The target is the bacterial large ribosomal subunit protein uL29.

Target sequence: MKAKELRELDNAALNEKLAEARQELFNLRFQHATAQLENTQRLSDVKKDIAKILTVQREKELGA

Starting antibody Fv, with heavy chain (HC) and light chain (LC) each numbered sequentially: VH: QVQLVQSGAEVKKPGSSVKVSCKASGGDFIDLVISWVRQAPGQGLEWMGGIIPILDTVNYAQKFQGRVTITADESTSTAYMELSSLRSEDTAVYYCARRRPVSSYFDFWGQGTLVTVSS VL: DIQMTQSPSSLSASVGDRVTITCRASQSISKYLNWYQQKPGKAPKLLIYAASKLQSGVPSRFSGSGSGTDFTLTISSLQPEDFATYYCQQDLKDIITFGQGTKVEIK

Computed backbone of the complex, before any changes:
């Protein structure tokens, strides 16, 4: 997901994307903690997606 | 309502360490950015560092790099700040403060913890 | 780190006066600038966020303005309960900095 695409979403859609990413992160953390996660790159990728969503939400809070 | 409750006042000797706790209630801890801010008597606010639990990220002010450790325990909704190699100039009130990851401000502050460093 | 410089360091004013406090950043911080009020013995209280947005429960005599490097907090009609120290704070990136504070004393 690119920040440009996220900026086109409204607050409700951003909250949905954030909730989806948080659920995926929770599942990946569980898999990692139980030594079941084979692709640890996905854990890093989901964290980067969450960071992008939060950045866009902060920008919208500023009212720009 | 989110509340931040800090551990009690401490008196420490030079060269020792102190660990202050900050328990968050009334919100989802994973969504919180917890920062530590200190204020020496008669002085201004000084940010020490902060933790972003959802991203597993911690940042420290350059002045405290190497002496401060900030951690969090999601299961107890508690953040910790440990300052080592204490000196008399570390005597201050230590606050924890929070924001949600999407907010740009600290909207809730703990009550403060006085740490006194004396011989 | 981004340095925040407040002006003045202290001031004395009468009830009813318009008070202006300025804050300058060492580099552009867009509108990522917050203002806090602190009374003796208390934790800081948020007044203004995002340079100009009033926090819920804060009296309308407080206002903020600015963008980029220069920011202003204005108290349109100073009240006795406004005796306090005021801090600006930037949160553009991961490292947070505060201004040195401005002490407002009531004559």
């Amino acid at each position: 997901m690119k920040a440009k695409e996220l900026r086109e979403l409204d607050n409700a859609a951003l909250n949905e994307k954030l909730a989806e990413a948080r659920q995926e992160l929770f599942n990946l953390r569980f898999q990692h903690a139980t030594a079941q996660l084979e692709n640890t790159q996905r854990l890093s990728d989901v964290k980067k997606d969450i960071a992008k969503i939060l950045t866009v939400q902060r920008e919208k809070e500023l009212g720009a | 309502q989110v509340q931040l409750v800090q551990s009690g006042a401490e008196v420490k000797k030079p060269g020792s360490s102190v660990k202050v706790s900050c328990k968050a209630s009334g919100g989802d801890f994973i969504d919180l950015v917890i920062s530590w801010v200190r204020q020496a008597p008669g002085q201004g606010l000084e940010w020490m560092g902060g933790i972003i639990p959802i991203l597993d990220t911690v940042n420290y002010a350059q002045k405290f790099q190497g002496r401060v450790t900030i951690t969090a325990d999601e299961s107890t909704s508690t953040a910790y700040m440990e300052l080592s190699s204490l000196r008399s100039e570390d005597t201050a009130v230590y606050y924890c403060a929070r924001r949600r990851p999407v907010s740009s401000y600290f909207d809730f502050w703990g009550q403060g913890t006085l740490v006194t460093v004396s011989s | 780190d981004i340095q925040m410089t407040q002006s003045p360091s202290s001031l004395s004013a009468s009830v009813g006066d318009r008070v202006t406090i300025t804050c300058r950043a060492s580099q552009s911080i867009s509108k990522y600038l917050n203002w806090y009020q602190q009374k003796p013995g208390k934790a800081p209280k948020l007044l203004i966020y995002a340079a100009s947005k009033l926090q819920s429960g804060v009296p309308s005599r407080f206002s903020g303005s600015g963008s980029g490097t220069d920011f202003t907090l204005t108290i349109s009609s100073l009240q006795p309960e406004d005796f306090a120290t005021y801090y600006c704070q930037q949160d553009l990136k991961d490292i947070i900095t505060f201004g040195q504070g401005t002490k407002v004393e009531i004559k």

All structures here are computed, so every effect on binding is a prediction rather than a measurement.

## Step 1: HC I30L, P101L and V102S

HC I30 in CDR-H1 grazes target R22 and R29, while in CDR-H3, P101 packs on target L54 and V102 on Q57. Together the mutations are predicted to improve binding, and all three are kept.

L101 covers A51 as well as L54, S102 rests on L54, and L30 brushes L25 and R29. CDR-H2 gains packing on K47 and K48, and HC E74 pairs with K47, while some contacts with R22 and R29 are lost. Fuller coverage of the nonpolar A51/L54 patch may help, but no mutation is tested alone.

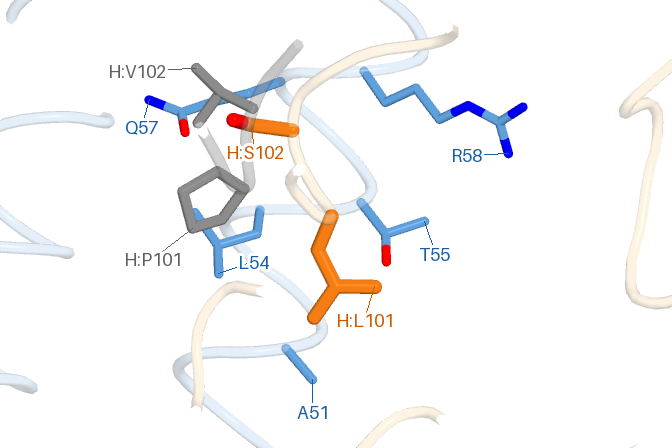
HC V102S and P101L are shown with target A51, L54, Q57 and R58, with old side chains gray, new ones orange and the target blue. These views use one predicted model apiece and draw its polar contacts as dashes; some don't hold up in repeat predictions, and the text doesn't count them.

## Step 2: HC L101D, LC Y32F and LC D91I

HC L101 covers target A51 and L54, LC Y32 lies against R58 and L62, and LC D91 holds R58 by a salt bridge and a backbone hydrogen bond. Computed binding goes down sharply, and the set is dropped.

No reliable pose emerges. Placing a charge on the nonpolar patch and removing the acidic partner of R58 are both plausible causes.

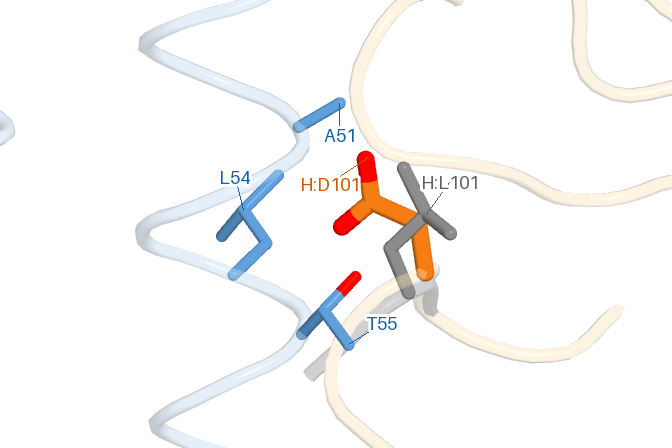
HC L101D is overlaid on the earlier pose beside target A51, L54 and T55.

## Step 3: LC Y49H

This framework tyrosine packs against target E61. With histidine, predicted affinity is about the same, so tyrosine stays.

H49 makes no lasting contact, HC S104 loses its hydrogen bonds to E61, and HC R99 stops packing on R58. The contacts do not explain why these losses cost so little.

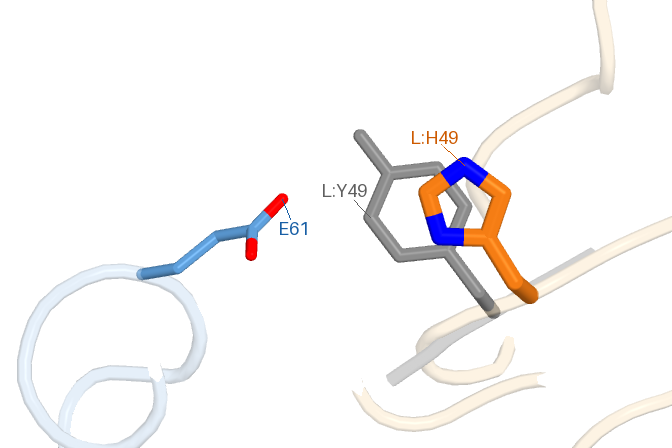
LC Y49H is shown with target E61.

## Step 4: HC S103H

S103 in CDR-H3 forms a backbone hydrogen bond with target R58. Computed binding holds steady, and the mutation is not kept.

Histidine bonds to E61 instead, apparently an even trade of one polar contact for another.

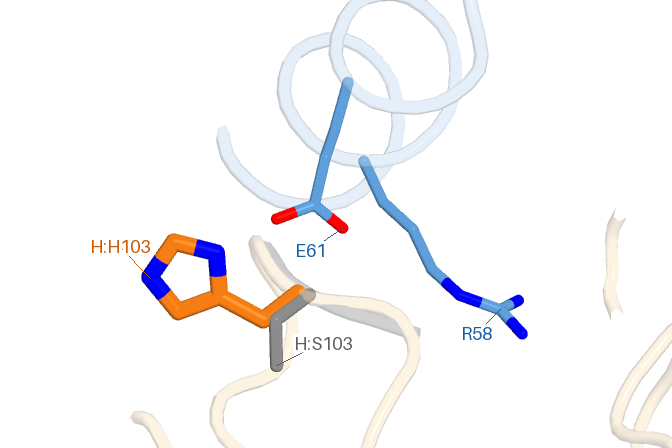
HC S103H is shown with target R58 and E61.

## Step 5: LC A50K

A50 in CDR-L2 makes only glancing contact with target L62. Predicted affinity falls steeply, and alanine is retained.

The complex has no dependable pose. A long, charged side chain may not fit beside L62, even with acidic E61 nearby.

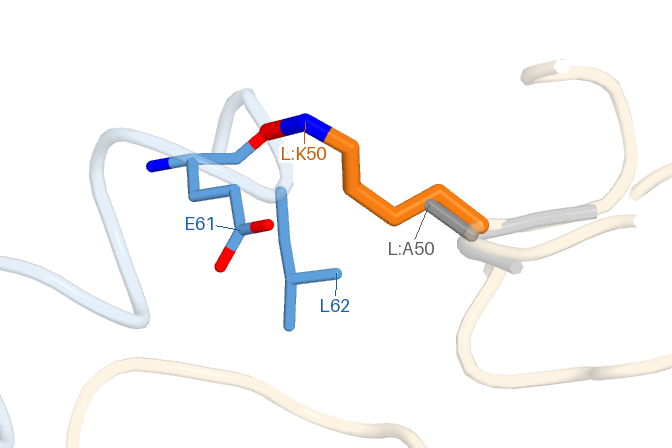
LC A50K appears alongside target E61 and L62.

## Step 6: LC Y32W

Y32 in CDR-L1 packs on target R58 and L62. Tryptophan leaves computed binding essentially unchanged and is not adopted.

The larger ring touches the same residues, suggesting that tyrosine already covers the useful surface.

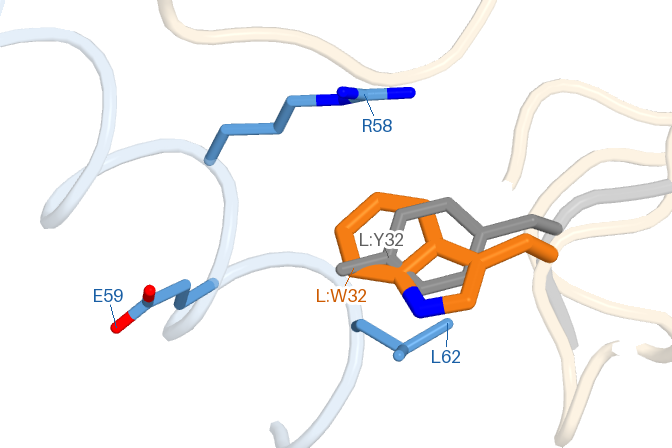
LC Y32W is shown with target R58, E59 and L62.

## Step 7: HC P53V

P53 in CDR-H2 has no consistent contact with the target. The mutation is predicted to improve binding and joins the best design so far.

Valine has no consistent contact either, so the effect is probably indirect. Releasing proline's backbone constraint may help the loop position neighboring HC I54 and L55.

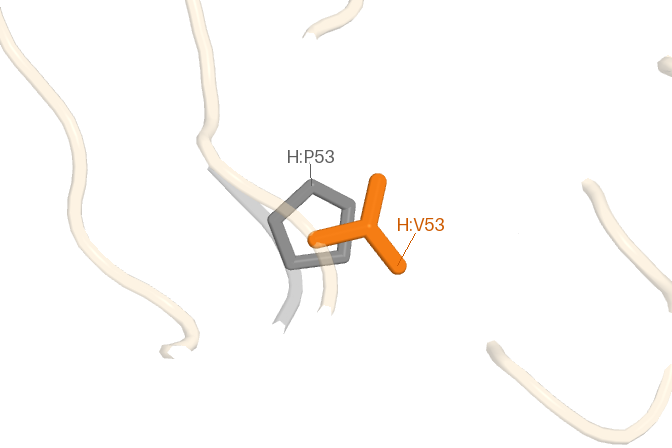
HC P53V is shown with no target residue close enough to draw.

## Step 8: HC I54L

HC I54 packs on target K47 and I50. Computed binding goes down with leucine, so isoleucine stays.

Leucine keeps those partners and adds A51, and HC L55 gains K47, so contacts alone do not account for the decline. Isoleucine's branching near the backbone may suit the loop's shape better.

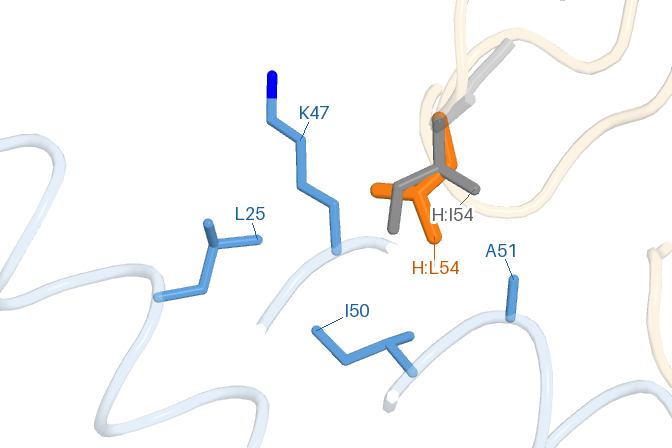
HC I54L is shown with target L25, K47, I50 and A51.

## Step 9: HC S104E

S104 hydrogen-bonds to target E61, including through the backbone, and packs on L62. Glutamate is predicted to impair binding severely and is rejected.

It lies against R58 and L62 but no longer bonds to E61. HC R99 also loses its packing on R58, and LC Y49 its packing on E61. A longer, negative side chain probably repels E61 and crowds its neighbors.

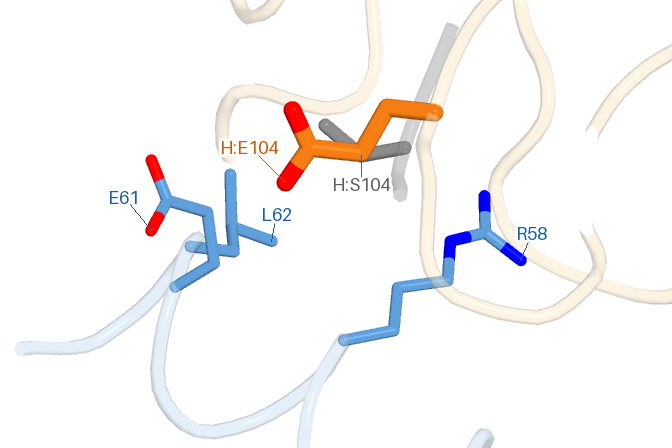
HC S104E appears with target R58, E61 and L62.

## Step 10: HC S102Y

S102 sits against target L54. With tyrosine, predicted affinity falls by a large margin, and serine remains.

The model finds no convincing pose. CDR-H3 likely runs too close to the target helix here to accommodate a ring.

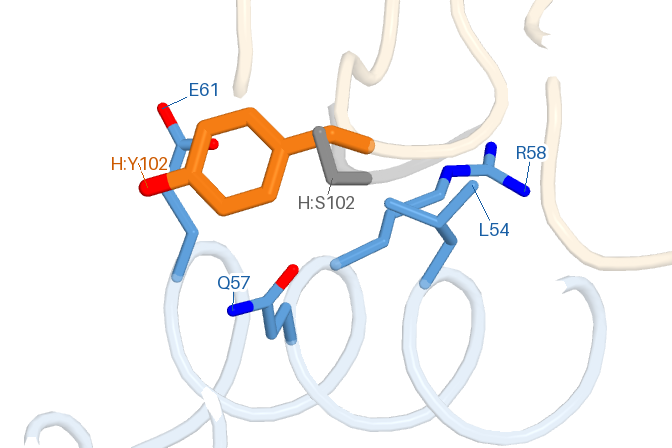
HC S102Y is shown with target L54, Q57, R58 and E61.

## Step 11: HC Y105R

Y105 in CDR-H3 only skims target E61. Computed binding goes up, and arginine is carried forward.

R105 also just skims E61, but the nearby hydrogen bonds rearrange. HC S103 switches from R58 to E61, and HC S104 trades a bond to E61 for one to R58. HC E74 loses its salt bridge to K47. Longer-range attraction to E61 or a better-seated loop could explain the gain.

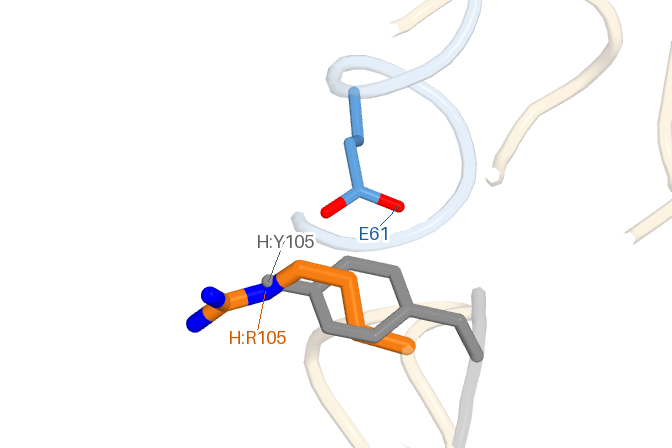
HC Y105R is shown beside target E61.

## Step 12: HC L30N, L101T and S102V

HC L30 brushes target L25 and R29, and L101 covers A51 and L54. S102 touches L54 and now shares a backbone-to-backbone hydrogen bond with R58. Computed binding goes down heavily, and none of the mutations is kept.

N30 grazes R22, T101 reaches only L54, and V102 returns to Q57 without the backbone bond. CDR-H2 leaves K47, K48 and I50 for L25 and R29, and HC D28 pairs with R22 again. The binder seems to slip back toward its starting arrangement, though the blame cannot be assigned to one mutation.

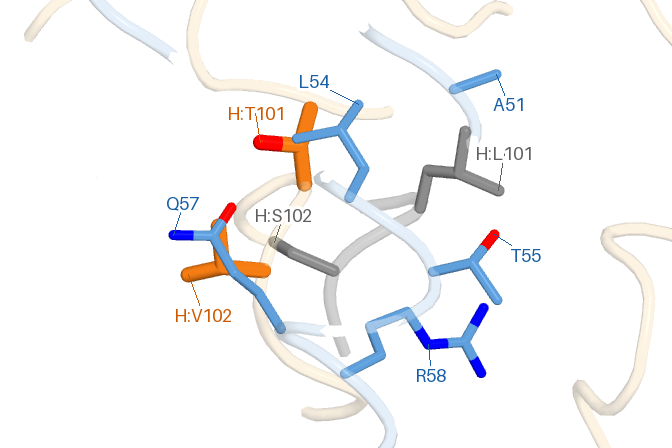
HC S102V and L101T are shown with target A51, L54, Q57 and R58.

## Step 13: HC D31Y, S103Q and R105F

HC D31 forms a salt bridge with target R22, S103 hydrogen-bonds to E61, and R105 lies at the edge of E61. The combination is predicted to impair binding and is discarded.

Y31 hydrogen-bonds to R22 and packs on R22, I50 and L54. Q103 makes a backbone bond with R58, and F105 stays marginal. HC S102 and S104 both lose their bonds to R58. Those losses, or the missing charge at 105, may outweigh the added packing.

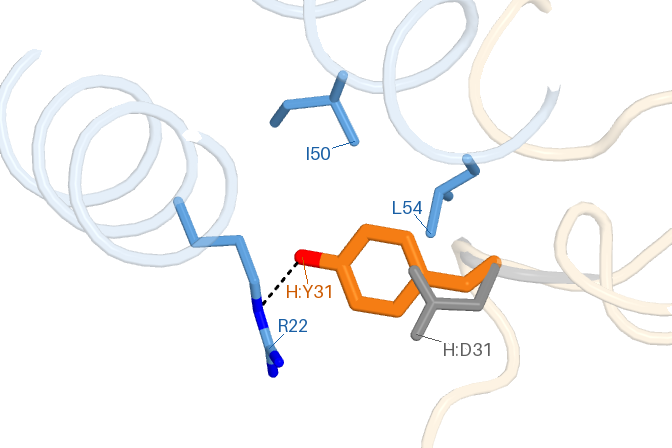
HC D31Y is shown with target R22, I50 and L54.

## Step 14: HC R105H

R105 has only slight contact with target E61. Predicted affinity falls with histidine, so arginine stays.

H105 is just as peripheral, and HC S104 regains a bond to E61. Arginine's advantage over both tyrosine and mostly neutral histidine suggests that positive charge helps here.

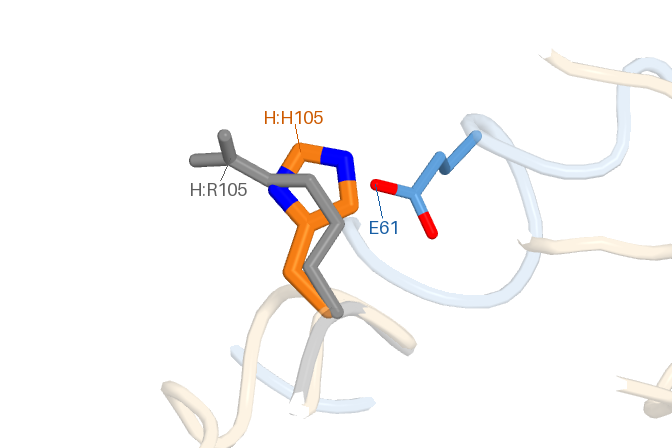
HC R105H appears next to target E61.

## Step 15: HC R99S

HC R99 packs against target R58 despite their like charges. Serine is predicted to impair binding greatly and is not taken up.

No well-defined pose remains. Arginines can stack, and this one may also brace CDR-H3, so its structural role could outweigh the repulsion.

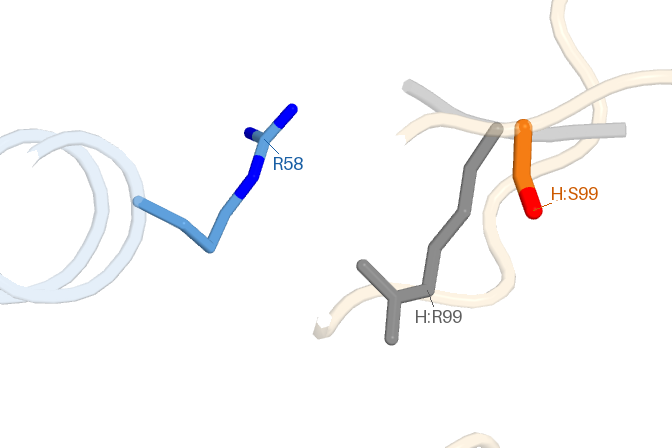
HC R99S is shown with target R58.

## Step 16: HC D31L

D31 in CDR-H1 pairs with target R22. Predicted affinity hardly moves, and aspartate is retained.

Leucine packs on target L54 while HC D28 takes over the salt bridge to R22, which probably offsets the loss.

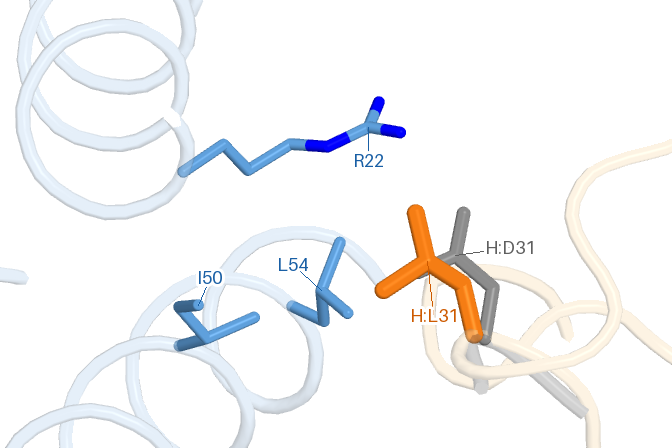
HC D31L is shown with target R22, I50 and L54.

## Step 17: LC Y32F

LC Y32 rests on target R58 and L62. Computed binding stays level, and tyrosine is kept.

Phenylalanine preserves that packing and adds E59, so the hydroxyl appears dispensable. This points to HC L101D, LC D91I or both as the likely problem in step 2.

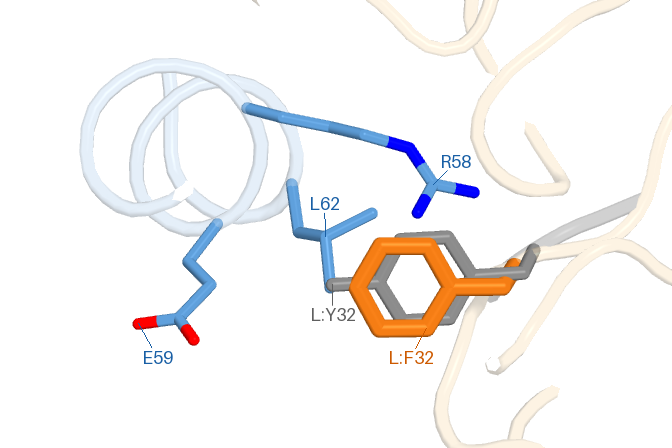
LC Y32F is shown with target R58, E59 and L62.

## The best design and what the target favors

The best design comes from step 11 and carries HC I30L, P53V, P101L, V102S and Y105R. Its predicted binding is far better than that of the start, and its interface is modeled with confidence.

Final sequence: VH: QVQLVQSGAEVKKPGSSVKVSCKASGGDFLDLVISWVRQAPGQGLEWMGGIIVILDTVNYAQKFQGRVTITADESTSTAYMELSSLRSEDTAVYYCARRRLSSSRFDFWGQGTLVTVSS VL: DIQMTQSPSSLSASVGDRVTITCRASQSISKYLNWYQQKPGKAPKLLIYAASKLQSGVPSRFSGSGSGTDFTLTISSLQPEDFATYYCQQDLKDIITFGQGTKVEIK

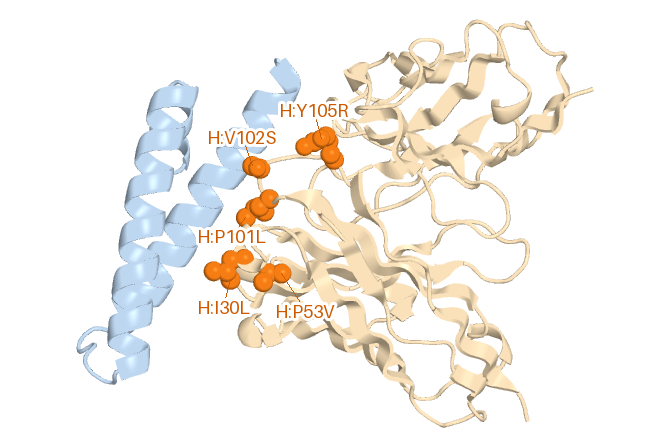
The whole final complex shows the target in pale blue, the binder in pale orange and the side chains that differ from the start as orange spheres.

The predictions favor aliphatic side chains along the target's K47 to L54 helical stretch: HC I54 on K47 and I50, HC L55 on K48 and A51, and HC L101 on A51 and L54. Behind them, valine does better than proline at HC 53.

Around target R58 and E61, they favor small hydrogen-bonding residues, with serine at HC 102 and 104, while HC 103 also accepts histidine. Arginine is preferred at HC 99 and 105. LC D91 supplies the countercharge for R58, though it is never changed alone, and any of the three aromatic residues tried at LC 32 can cover R58 and L62. Toward the edge, HC D31 and E74 pair with target R22 and R29, and D31 appears replaceable.

The models argue against bulk at HC 102, lysine at LC 50, an acid at HC 104 and shortening HC R99. Designs with aspartate or threonine at HC 101 also fare badly, although both carry other mutations. Extra contacts alone are a poor guide, since leucine at HC 54 touches more of the target yet lowers predicted affinity.